# Designing an antibody Fv against the toxin RelE

The target, addiction module toxin RelE from the Parcubacteria group (possibly a single domain of it): MTLWHIEFSEEAENDVESLDKAIRKRVFNTLERLETHFDDMVPMPLGGLWKGFFKLRVGDWRIIHKVRTIENVLMIHYIDRGDKIYKRKK

The starting antibody Fv: VH: QVKLVESGGGVVQPGRSLRLSCEASGFKDPPPNMHWVRQAPGKGLEWVAVIKPDGDRKYYADSVKGRFTISRDNSKNTVFMQMDSLRAEDTAVYYCHRSILGPGRLLEYWGQGTLVTVSS VL: DIQMTQSPSTLSASVGDRVTITCRASQSILLNLAWYQQKAGKAPKLLIYKVSILYSGVPSRFSGSGSETDFTLTISSLQPDDVATYYCQQELLRYYTFGQGTKVEIK

The two are predicted to dock like this:
């Protein structure tokens, strides 16, 4: 079992701080599953301008992340509503 | 042989300034997150500040925000803390700390600390 | 900011006893919890990171458990060398808050 580490971009840190308590809890539960069960999860890769990134869905929210395999890091780039997240800068 | 060496501590009056330095040597990995952690006499550990590898992202404890500035020079493997408007409650041993939990950074080290005493 | 609350503040036990120290976060920190040991007059030393992973050179009598908000450090058989103050620290986001410490003594 590979030990993965969650890291947050500055934008993702800001995103986390803006979430209400209920959504934050659901997001953190999803991130814990990602961190502990990454090798077992089905990846959801993004295309186009977001090639190289992956998404997780939490209700109406999305978590955009990138995998740094050599360092075993899951870099969280954005956490936003699904209708807004692809308008963010990469 | 790896080490972290703090310097710049001393005795100063309230309202004055000090600049702490922390020089890292012997580390082969990319620059990590670097922290200052302080400990007042007889008290517990208090996290003070962090600087990310890029040198631009910096975060401070509320108790020092606006008075202390962390910076780094990666070409010299050195982290600094400028401490302005010092108060008696800033009296502490100040440790430089290399965190293990950054990407590709599996080594953890503390310096031996430098004493700052703020006394009239 | 995420508050970290340790209990107990002081713990006195005999050599060979099982010792348990708890740490509670004011909100979920996932698995971003480290434990440090500090002996009098010395810099702290890392014991455990990511809740349960022993740092290199740490005796196997130390173990950690927990998730989200509730975490435990256990010393399975207390030794004289374990007299120290123990701190938990959260490392999830921007602020890297320590617990207030637990001093472990031998009776």
């Amino acid at each position: 079992m590979t030990l993965w580490h969650i890291e947050f971009s500055e934008e993702a840190e800001n995103d986390v701080e803006s979430l209400d308590k209920a959504i934050r809890k659901r997001v953190f539960n999803t991130l814990e599953r990602l961190e502990t069960h990454f090798d077992d999860m089905v990846p959801m890769p993004l295309g186009g301008l977001w090639k190289g990134f992956f998404k997780l869905r939490v209700g109406d929210w999305r978590i955009i992340h990138k995998v740094r395999t050599i360092e075993n890091v899951l870099m969280i780039h954005y956490i936003d509503r699904g209708d807004k997240i692809y308008k963010r800068k990469k | 042989q790896v080490k972290l060496v703090e310097s710049g501590g001393g005795v100063v009056q309230p309202g004055r300034s000090l600049r702490l330095s922390c020089e890292a040597s012997g580390f082969k990995d990319p620059p990590p997150n670097m922290h200052w952690v302080r400990q007042a006499p007889g008290k517990g550990l208090e996290w003070v500040a962090v600087i990310k590898p890029d040198g631009d992202r910096k975060y401070y404890a509320d108790s020092v925000k606006g008075r202390f500035t962390i910076s780094r020079d990666n070409s010299k493997n050195t982290v600094f803390m400028q401490m302005d408007s010092l108060r008696a409650e800033d009296t502490a041993v100040y440790y430089c700390h290399r965190s293990i939990l950054g990407p590709g950074r599996l080594l953890e080290y503390w310096g031996q600390g430098t004493l700052v005493t703020v006394s009239s | 900011d995420i508050q970290m609350t340790q209990s107990p503040s002081t713990l006195s036990a005999s050599v060979g006893d099982r010792v348990t120290i708890t740490c509670r976060a004011s909100q979920s920190i996932l698995l971003n919890l480290a434990w440090y040991q500090q002996k009098a007059g010395k810099a702290p030393k890392l014991l455990i990171y990511k809740v349960s992973i022993l740092y290199s050179g740490v005796p196997s009598r130390f173990s950690g458990s927990g998730s989200e908000t509730d975490f435990t450090l256990t010393i399975s058989s207390l030794q004289p060398d374990d007299v120290a103050t123990y701190y938990c620290q959260q490392e999830l986001l921007r602020y890297y808050t320590f617990g207030q410490g637990t001093k472990v003594e031998i009776k």

Binder residues carry the prefix H: for the heavy chain or L: for the light chain, and unprefixed residues belong to the target. Numbering is sequential along each chain rather than following an antibody scheme.

The site includes an acidic helical stretch (Glu10, Glu13, Glu17), hydrophobic residues (Phe8, Val16, Phe28, Leu31), and a flank around Leu3, His5 and Glu71. Structures and binding effects alike are computed by a model, not measured. Each round makes one or two swaps in the incumbent, the best design so far, and is judged against it.

## The hydrophobic patch and its acidic border

Round 1. What comes of swapping H:glycine 102 to valine and L:leucine 92 to isoleucine? The glycine, in CDR-H3, has no stable target contact, while the leucine, in CDR-L3, lies against Phe8 and Phe28.

Result: The design ranks about the same, and the incumbent stays. The valine finds no steady partner, and the isoleucine keeps only Phe28. Contacts gained and lost elsewhere may balance out.

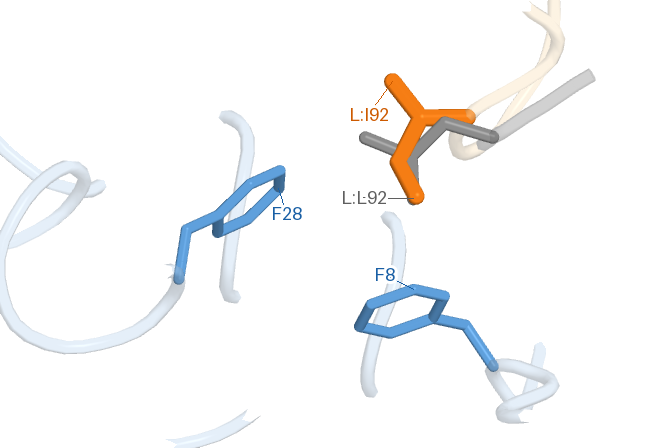
L:leucine 92 to isoleucine beside Phe8 and Phe28, with the old side chain gray, the new one orange and target residues blue. In every panel, a dashed line is a polar contact in that particular model; the text counts only contacts that most of the models share.

Round 2. How does L:leucine 30 to arginine fare? This CDR-L1 leucine rests on Phe28 and Glu32.

Result: It ranks far worse, and the model cannot place the binder with confidence. Despite the glutamate nearby, a long, charged side chain probably suits the surface around Phe28 poorly.

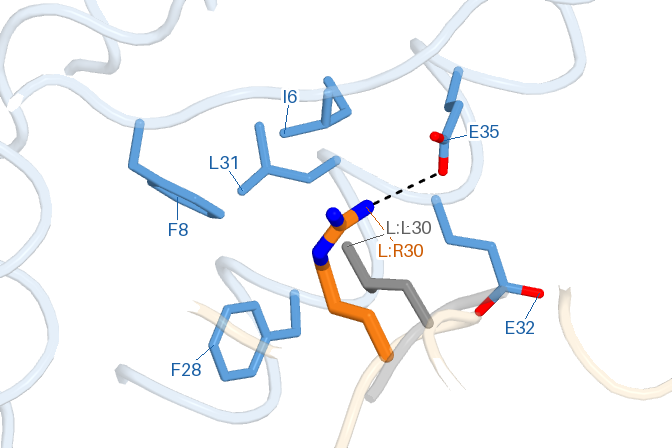
L:leucine 30 to arginine, with Phe8, Phe28, Leu31 and Glu32.

Round 3. What about H:tyrosine 59 to tryptophan, in CDR-H2? The tyrosine hydrogen-bonds to Glu13.

Result: The ranking is essentially level, so the swap is not kept. The tryptophan makes no lasting contact and the binder shifts. New salt bridges from H:Arg57 to Glu7 and Glu71 may offset the lost bond.

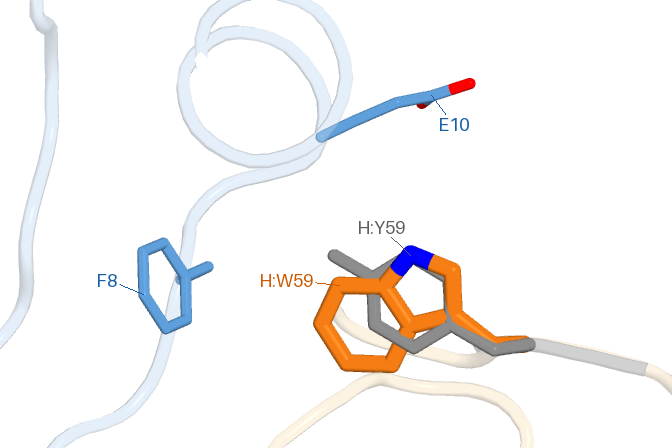
H:tyrosine 59 to tryptophan near Phe8 and Glu10, with the old binder overlaid on the new pose.

## The His5 flank and the interface rim

Round 4. What happens on swapping H:leucine 101 to tryptophan? This CDR-H3 leucine only grazes Glu7.

Result: A predicted gain makes this the new incumbent. The tryptophan lies against Leu3 and His5 and hydrogen-bonds to His5. Its broad ring apparently reaches a surface that leucine leaves uncovered.

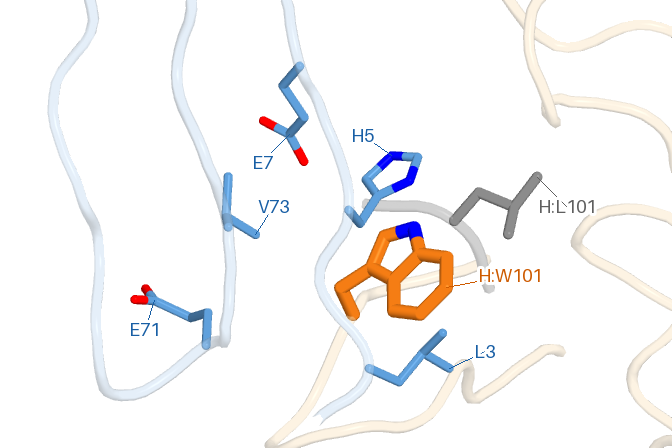
H:leucine 101 to tryptophan near Leu3, His5 and Glu7, with the old binder overlaid on the new pose.

Round 5. How does the model judge L:serine 28 to aspartate? The serine, in CDR-L1, sits against Phe28.

Result: The design ranks lower. The aspartate leaves Phe28 and merely brushes Lys25, suggesting that a close contact is traded for a charge with no good partner.

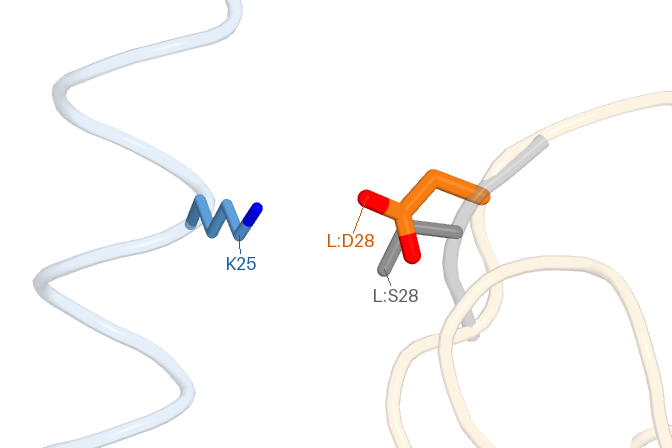
L:serine 28 to aspartate near Lys25, with the old binder overlaid on the new pose.

Round 6. What follows from H:aspartate 56 to asparagine with H:tryptophan 101 to phenylalanine? The CDR-H2 aspartate has no steady partner, while the tryptophan engages Leu3 and His5.

Result: The pair is less likely to bind, by the model. The asparagine is also unengaged, and the phenylalanine touches only His5, without the hydrogen bond. The smaller ring is the likelier cause, though it is not tested alone.

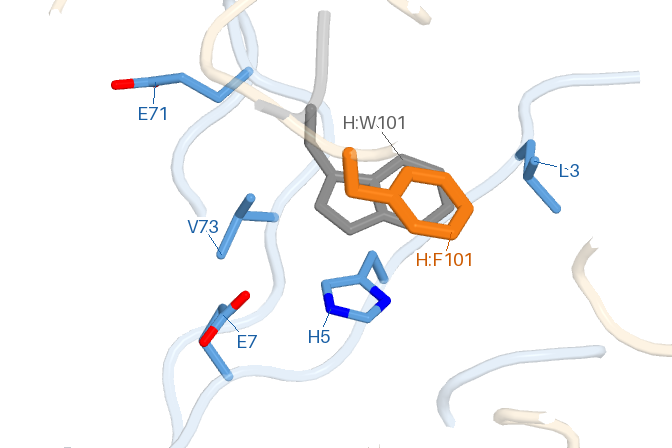
H:tryptophan 101 to phenylalanine, with Leu3, His5 and Glu71.

## The helical face and the Glu71 edge

Round 7. Where does L:leucine 93 to phenylalanine land? In the incumbent, this CDR-L3 leucine contacts Phe8 and Glu13.

Result: It ranks higher and is carried forward alongside H:Trp101. The ring keeps both contacts and adds Val16 and Glu17, probably filling the space between strand and helix more completely.

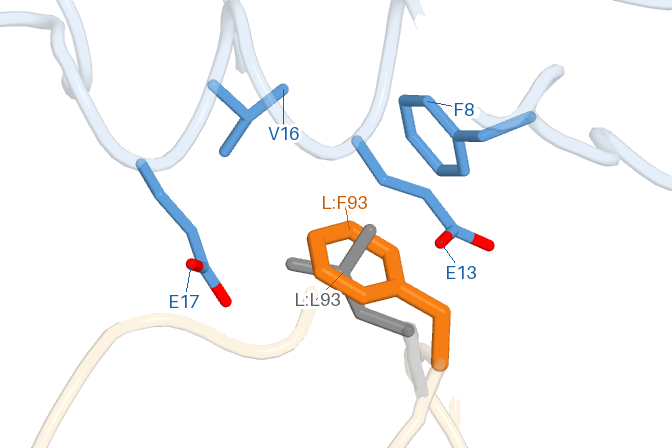
L:leucine 93 to phenylalanine, with Phe8, Glu13, Val16 and Glu17.

Round 8. What do L:leucine 30 to glycine and L:arginine 94 to glutamate do together? The leucine now nestles among Phe8, Phe28, Leu31 and Glu32. The CDR-L3 arginine forms salt bridges with Glu13 and Glu17 and a hydrogen bond with Asn14.

Result: The predicted loss is large. The binder shifts, the glycine scarcely reaches Phe28, and the new glutamate ends up against the like-charged Glu7. Lost packing and charge repulsion could both contribute.

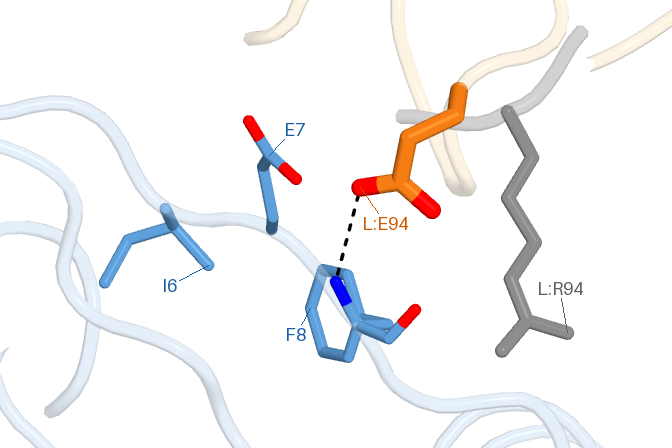
L:arginine 94 to glutamate near Ile6, Glu7 and Phe8, with the old binder overlaid on the new pose.

Round 9. How about H:arginine 57 to glutamate with L:leucine 30 to serine? The CDR-H2 arginine leans on Glu10 and pairs with Glu13, and the leucine occupies the patch around Phe28.

Result: This design ranks far lower, with no reliable placement on the target. An acid facing acids and a small polar group facing hydrophobic residues are both plausible causes.

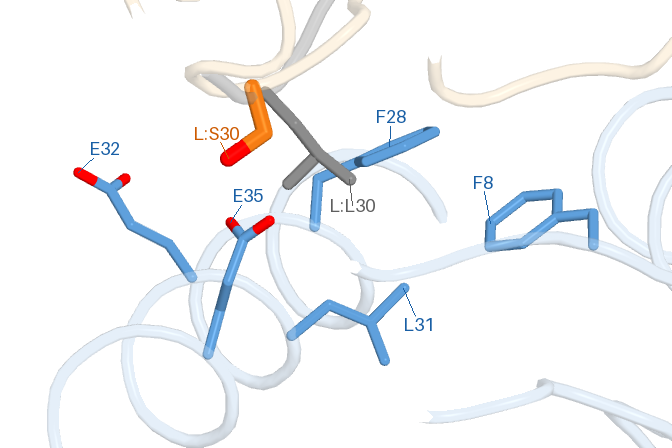
L:leucine 30 to serine, with Phe8, Phe28, Leu31 and Glu32.

Round 10. What is the effect of H:proline 103 to threonine plus L:asparagine 32 to leucine? The CDR-H3 proline skims Ile70 and Asn72, and the CDR-L1 asparagine just reaches His5.

Result: The model finds binding much less likely. Neither new residue holds a contact, the binder shifts, and H:Trp101 loses Leu3. One or both positions may help set loop shape despite touching so little.

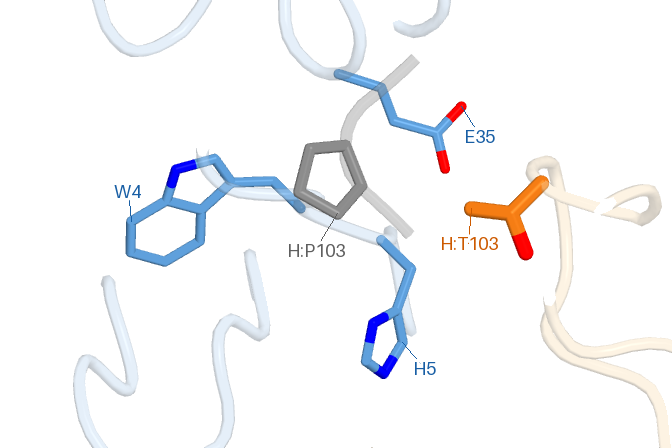
H:proline 103 to threonine, with Trp4, His5 and Glu35 drawn and the old binder overlaid on the new pose.

Round 11. How does L:leucine 92 to phenylalanine compare? In the incumbent, the leucine touches Phe28.

Result: It ranks worse, although the ring reaches both Phe8 and Phe28. Elsewhere, L:Lys50 trades a hydrogen bond to the Trp4 backbone for one to His5, and L:Glu68 loses a salt bridge with Lys25. The added bulk may unsettle the surrounding fit.

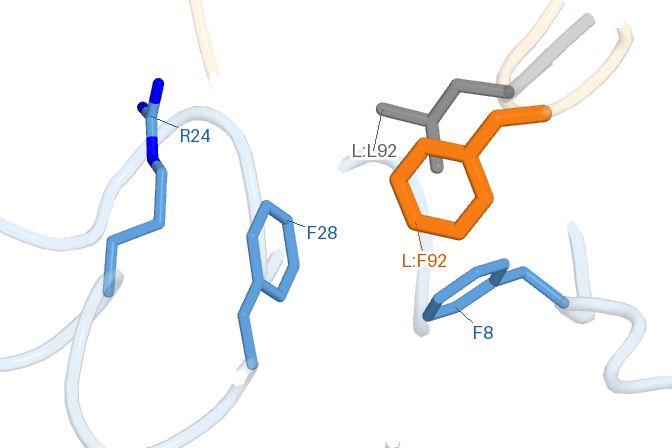
L:leucine 92 to phenylalanine, with Phe8, Arg24 and Phe28.

Round 12. What comes of H:isoleucine 100 to lysine with H:proline 103 to glycine, both in CDR-H3? The isoleucine has no stable contact, and the proline lightly touches Ile70 and Asn72.

Result: The design ranks better, and both swaps join the incumbent. The glycine makes a backbone-to-backbone hydrogen bond with Glu71, while the lysine has no steady partner. Elsewhere, H:Lys52 takes over from H:Tyr59 at Glu13. Glycine offers flexibility and a backbone NH that proline lacks, which may help, but the lysine's charge could matter too.

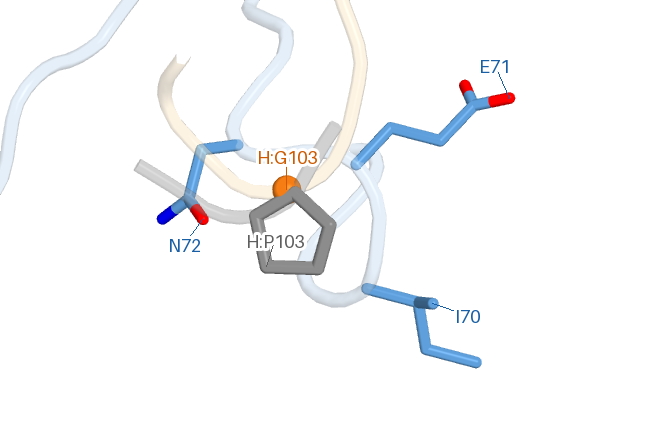
H:proline 103 to glycine, with Ile70, Glu71 and Asn72.

## The surface between Phe8 and Val16

Round 13. What happens on returning L:phenylalanine 93 to leucine? The ring contacts Phe8, Glu13, Val16 and Glu17.

Result: A large predicted loss follows. The leucine no longer reaches Glu17, and neighboring L:Leu92 loses Phe8. Although L:Arg94 gains a salt bridge with Glu17, the ring's fuller packing seems to count for more.

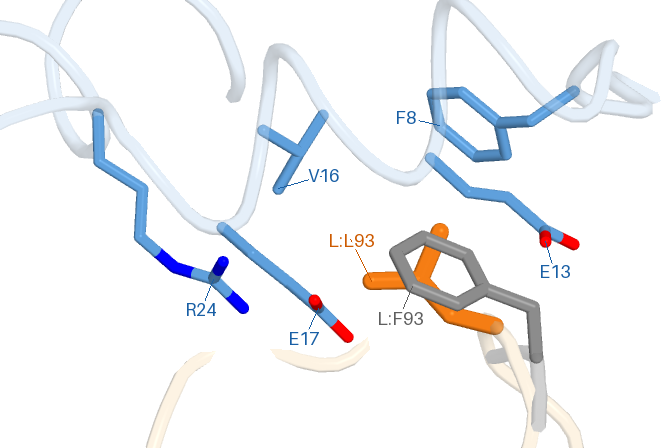
L:phenylalanine 93 to leucine, with Phe8, Glu13, Val16 and Glu17.

Round 14. And if L:valine 51 to alanine accompanies L:phenylalanine 93 to leucine? The CDR-L2 valine has no regular target contact, while the ring spans Phe8 and the acidic helix.

Result: This also ranks far lower. The alanine stays unengaged, and the leucine touches only Phe8 and Glu13. Given the previous round, losing the ring is probably explanation enough.

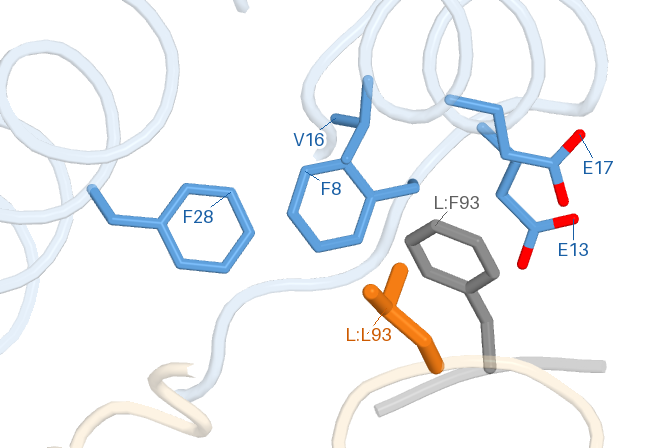
L:phenylalanine 93 to leucine, with Phe8, Glu13, Val16, Glu17 and Phe28.

## Around His5 and across the helices

Round 15. How does L:asparagine 32 to tyrosine fare? The asparagine makes only glancing contact with His5.

Result: It ranks far worse. Yet the tyrosine presses against His5, Ile6 and Glu35, and hydrogen-bonds to Glu35 and the Ile6 backbone. Meanwhile, heavy-chain contacts with Glu10, Glu13 and Glu71 disappear, so accommodating the ring may cost more across the interface than it earns locally.

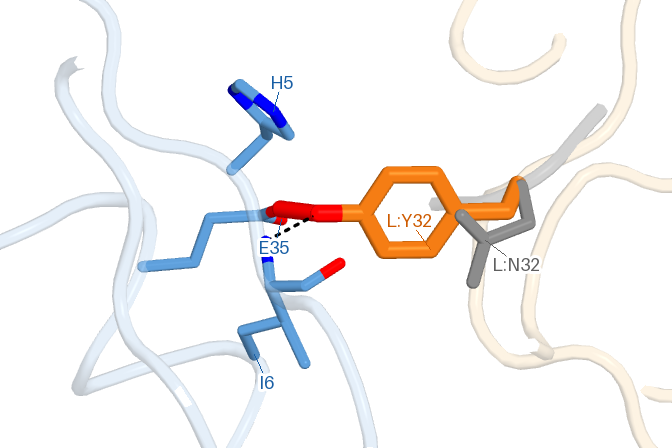
L:asparagine 32 to tyrosine, with His5, Ile6 and Glu35.

Round 16. What about H:lysine 52 to asparagine, in CDR-H2, with L:arginine 94 to leucine? Both old residues form salt bridges with Glu13, and the arginine also hydrogen-bonds to Asn14.

Result: The design is far less likely to bind, by the model, which settles on no convincing arrangement. Removing both positive partners of Glu13 is the probable cause, though their shares cannot be separated.

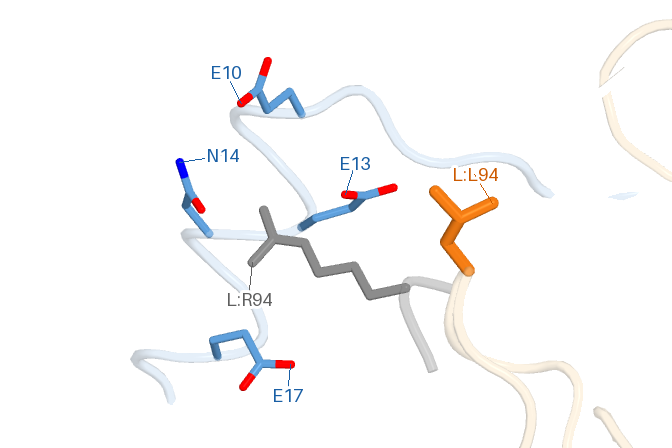
L:arginine 94 to leucine near Glu13, Asn14 and Glu17, with the variant overlaid on the earlier design's pose.

Round 17. Where do H:arginine 57 to lysine and L:leucine 30 to phenylalanine lead? The arginine rests on Glu10, and the leucine on Phe8, Phe28, Leu31 and Glu32.

Result: Together they bring a large predicted loss. The lysine keeps Glu10, but the phenylalanine lies against Arg24, Lys25 and Phe28, giving up the leucine's other partners. The ring may not fit the same space, though a cost from the lysine cannot be excluded.

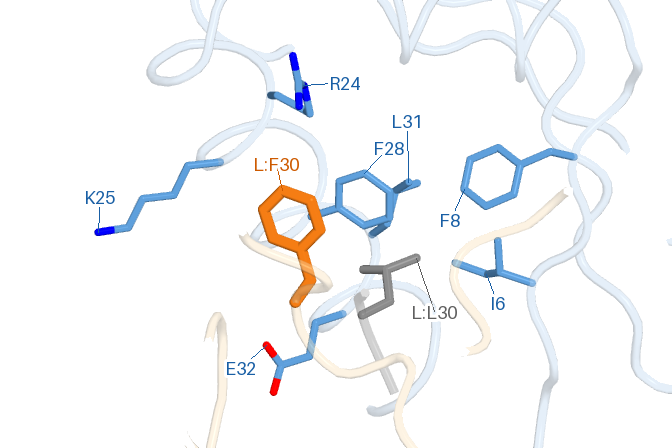
L:leucine 30 to phenylalanine, with Phe8, Arg24, Lys25, Phe28 and Leu31.

Round 18. What does H:tryptophan 101 to tyrosine do? The tryptophan covers Leu3 and His5 and now hydrogen-bonds to the backbone of Glu71 and Asn72.

Result: The design ranks far lower. The tyrosine retains only His5, and CDR-H2 contacts with Glu10 and Glu13 are lost. As with phenylalanine here, a single ring appears too small to span this flank.

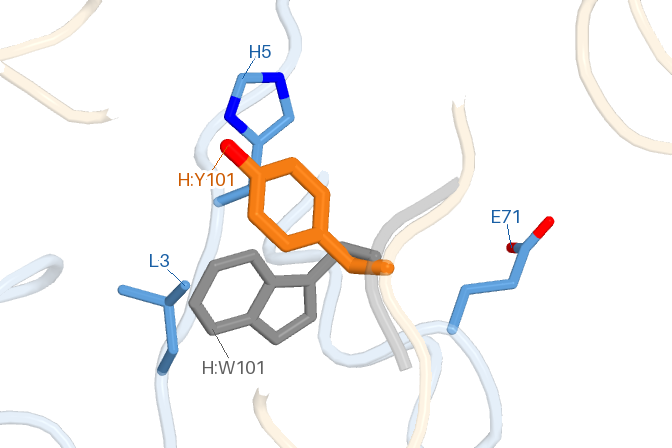
H:tryptophan 101 to tyrosine near Leu3, His5 and Glu71, with the old binder overlaid on the new pose.

## The whole interface

The best design is the incumbent from round 12. It carries H:isoleucine 100 to lysine, H:leucine 101 to tryptophan, H:proline 103 to glycine and L:leucine 93 to phenylalanine. It ranks far better than the start, and its interface is confidently predicted.

Its sequence: VH: QVKLVESGGGVVQPGRSLRLSCEASGFKDPPPNMHWVRQAPGKGLEWVAVIKPDGDRKYYADSVKGRFTISRDNSKNTVFMQMDSLRAEDTAVYYCHRSKWGGGRLLEYWGQGTLVTVSS VL: DIQMTQSPSTLSASVGDRVTITCRASQSILLNLAWYQQKAGKAPKLLIYKVSILYSGVPSRFSGSGSETDFTLTISSLQPDDVATYYCQQELFRYYTFGQGTKVEIK

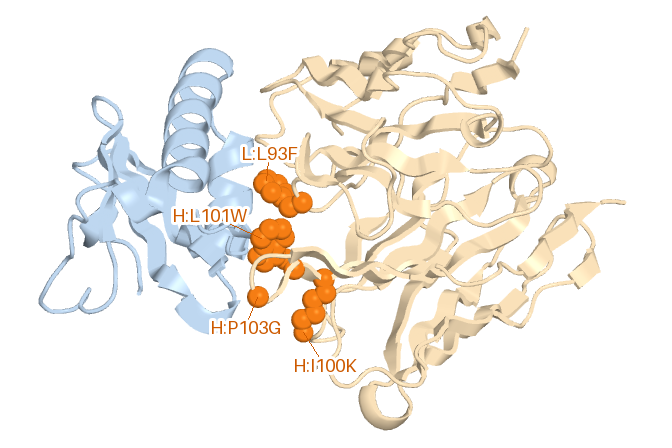
The whole final complex, with the target pale blue, the binder pale orange and side chains that differ from the start as orange spheres.

The predictions favor a binder with well-fitted hydrophobic anchors: H:Trp101 over Leu3 and His5, L:Phe93 between Phe8 and Val16, and the medium-sized, aliphatic L:Leu30 among Phe8, Phe28 and Leu31. They also favor positive side chains facing the acidic helix, supplied by H:Lys52, H:Arg57 and L:Arg94, though that evidence comes only from paired swaps. H:Gly103, whose backbone bonds to Glu71, is favored in combination with H:Lys100.

The predictions argue against shrinking either aromatic anchor, replacing L:Leu30 with a charged, tiny or aromatic residue, and putting acids opposite the glutamates or in place of L:Ser28. They also disfavor phenylalanine in place of L:Leu92 and tyrosine in place of L:Asn32, where extra local contacts come with losses elsewhere in the interface.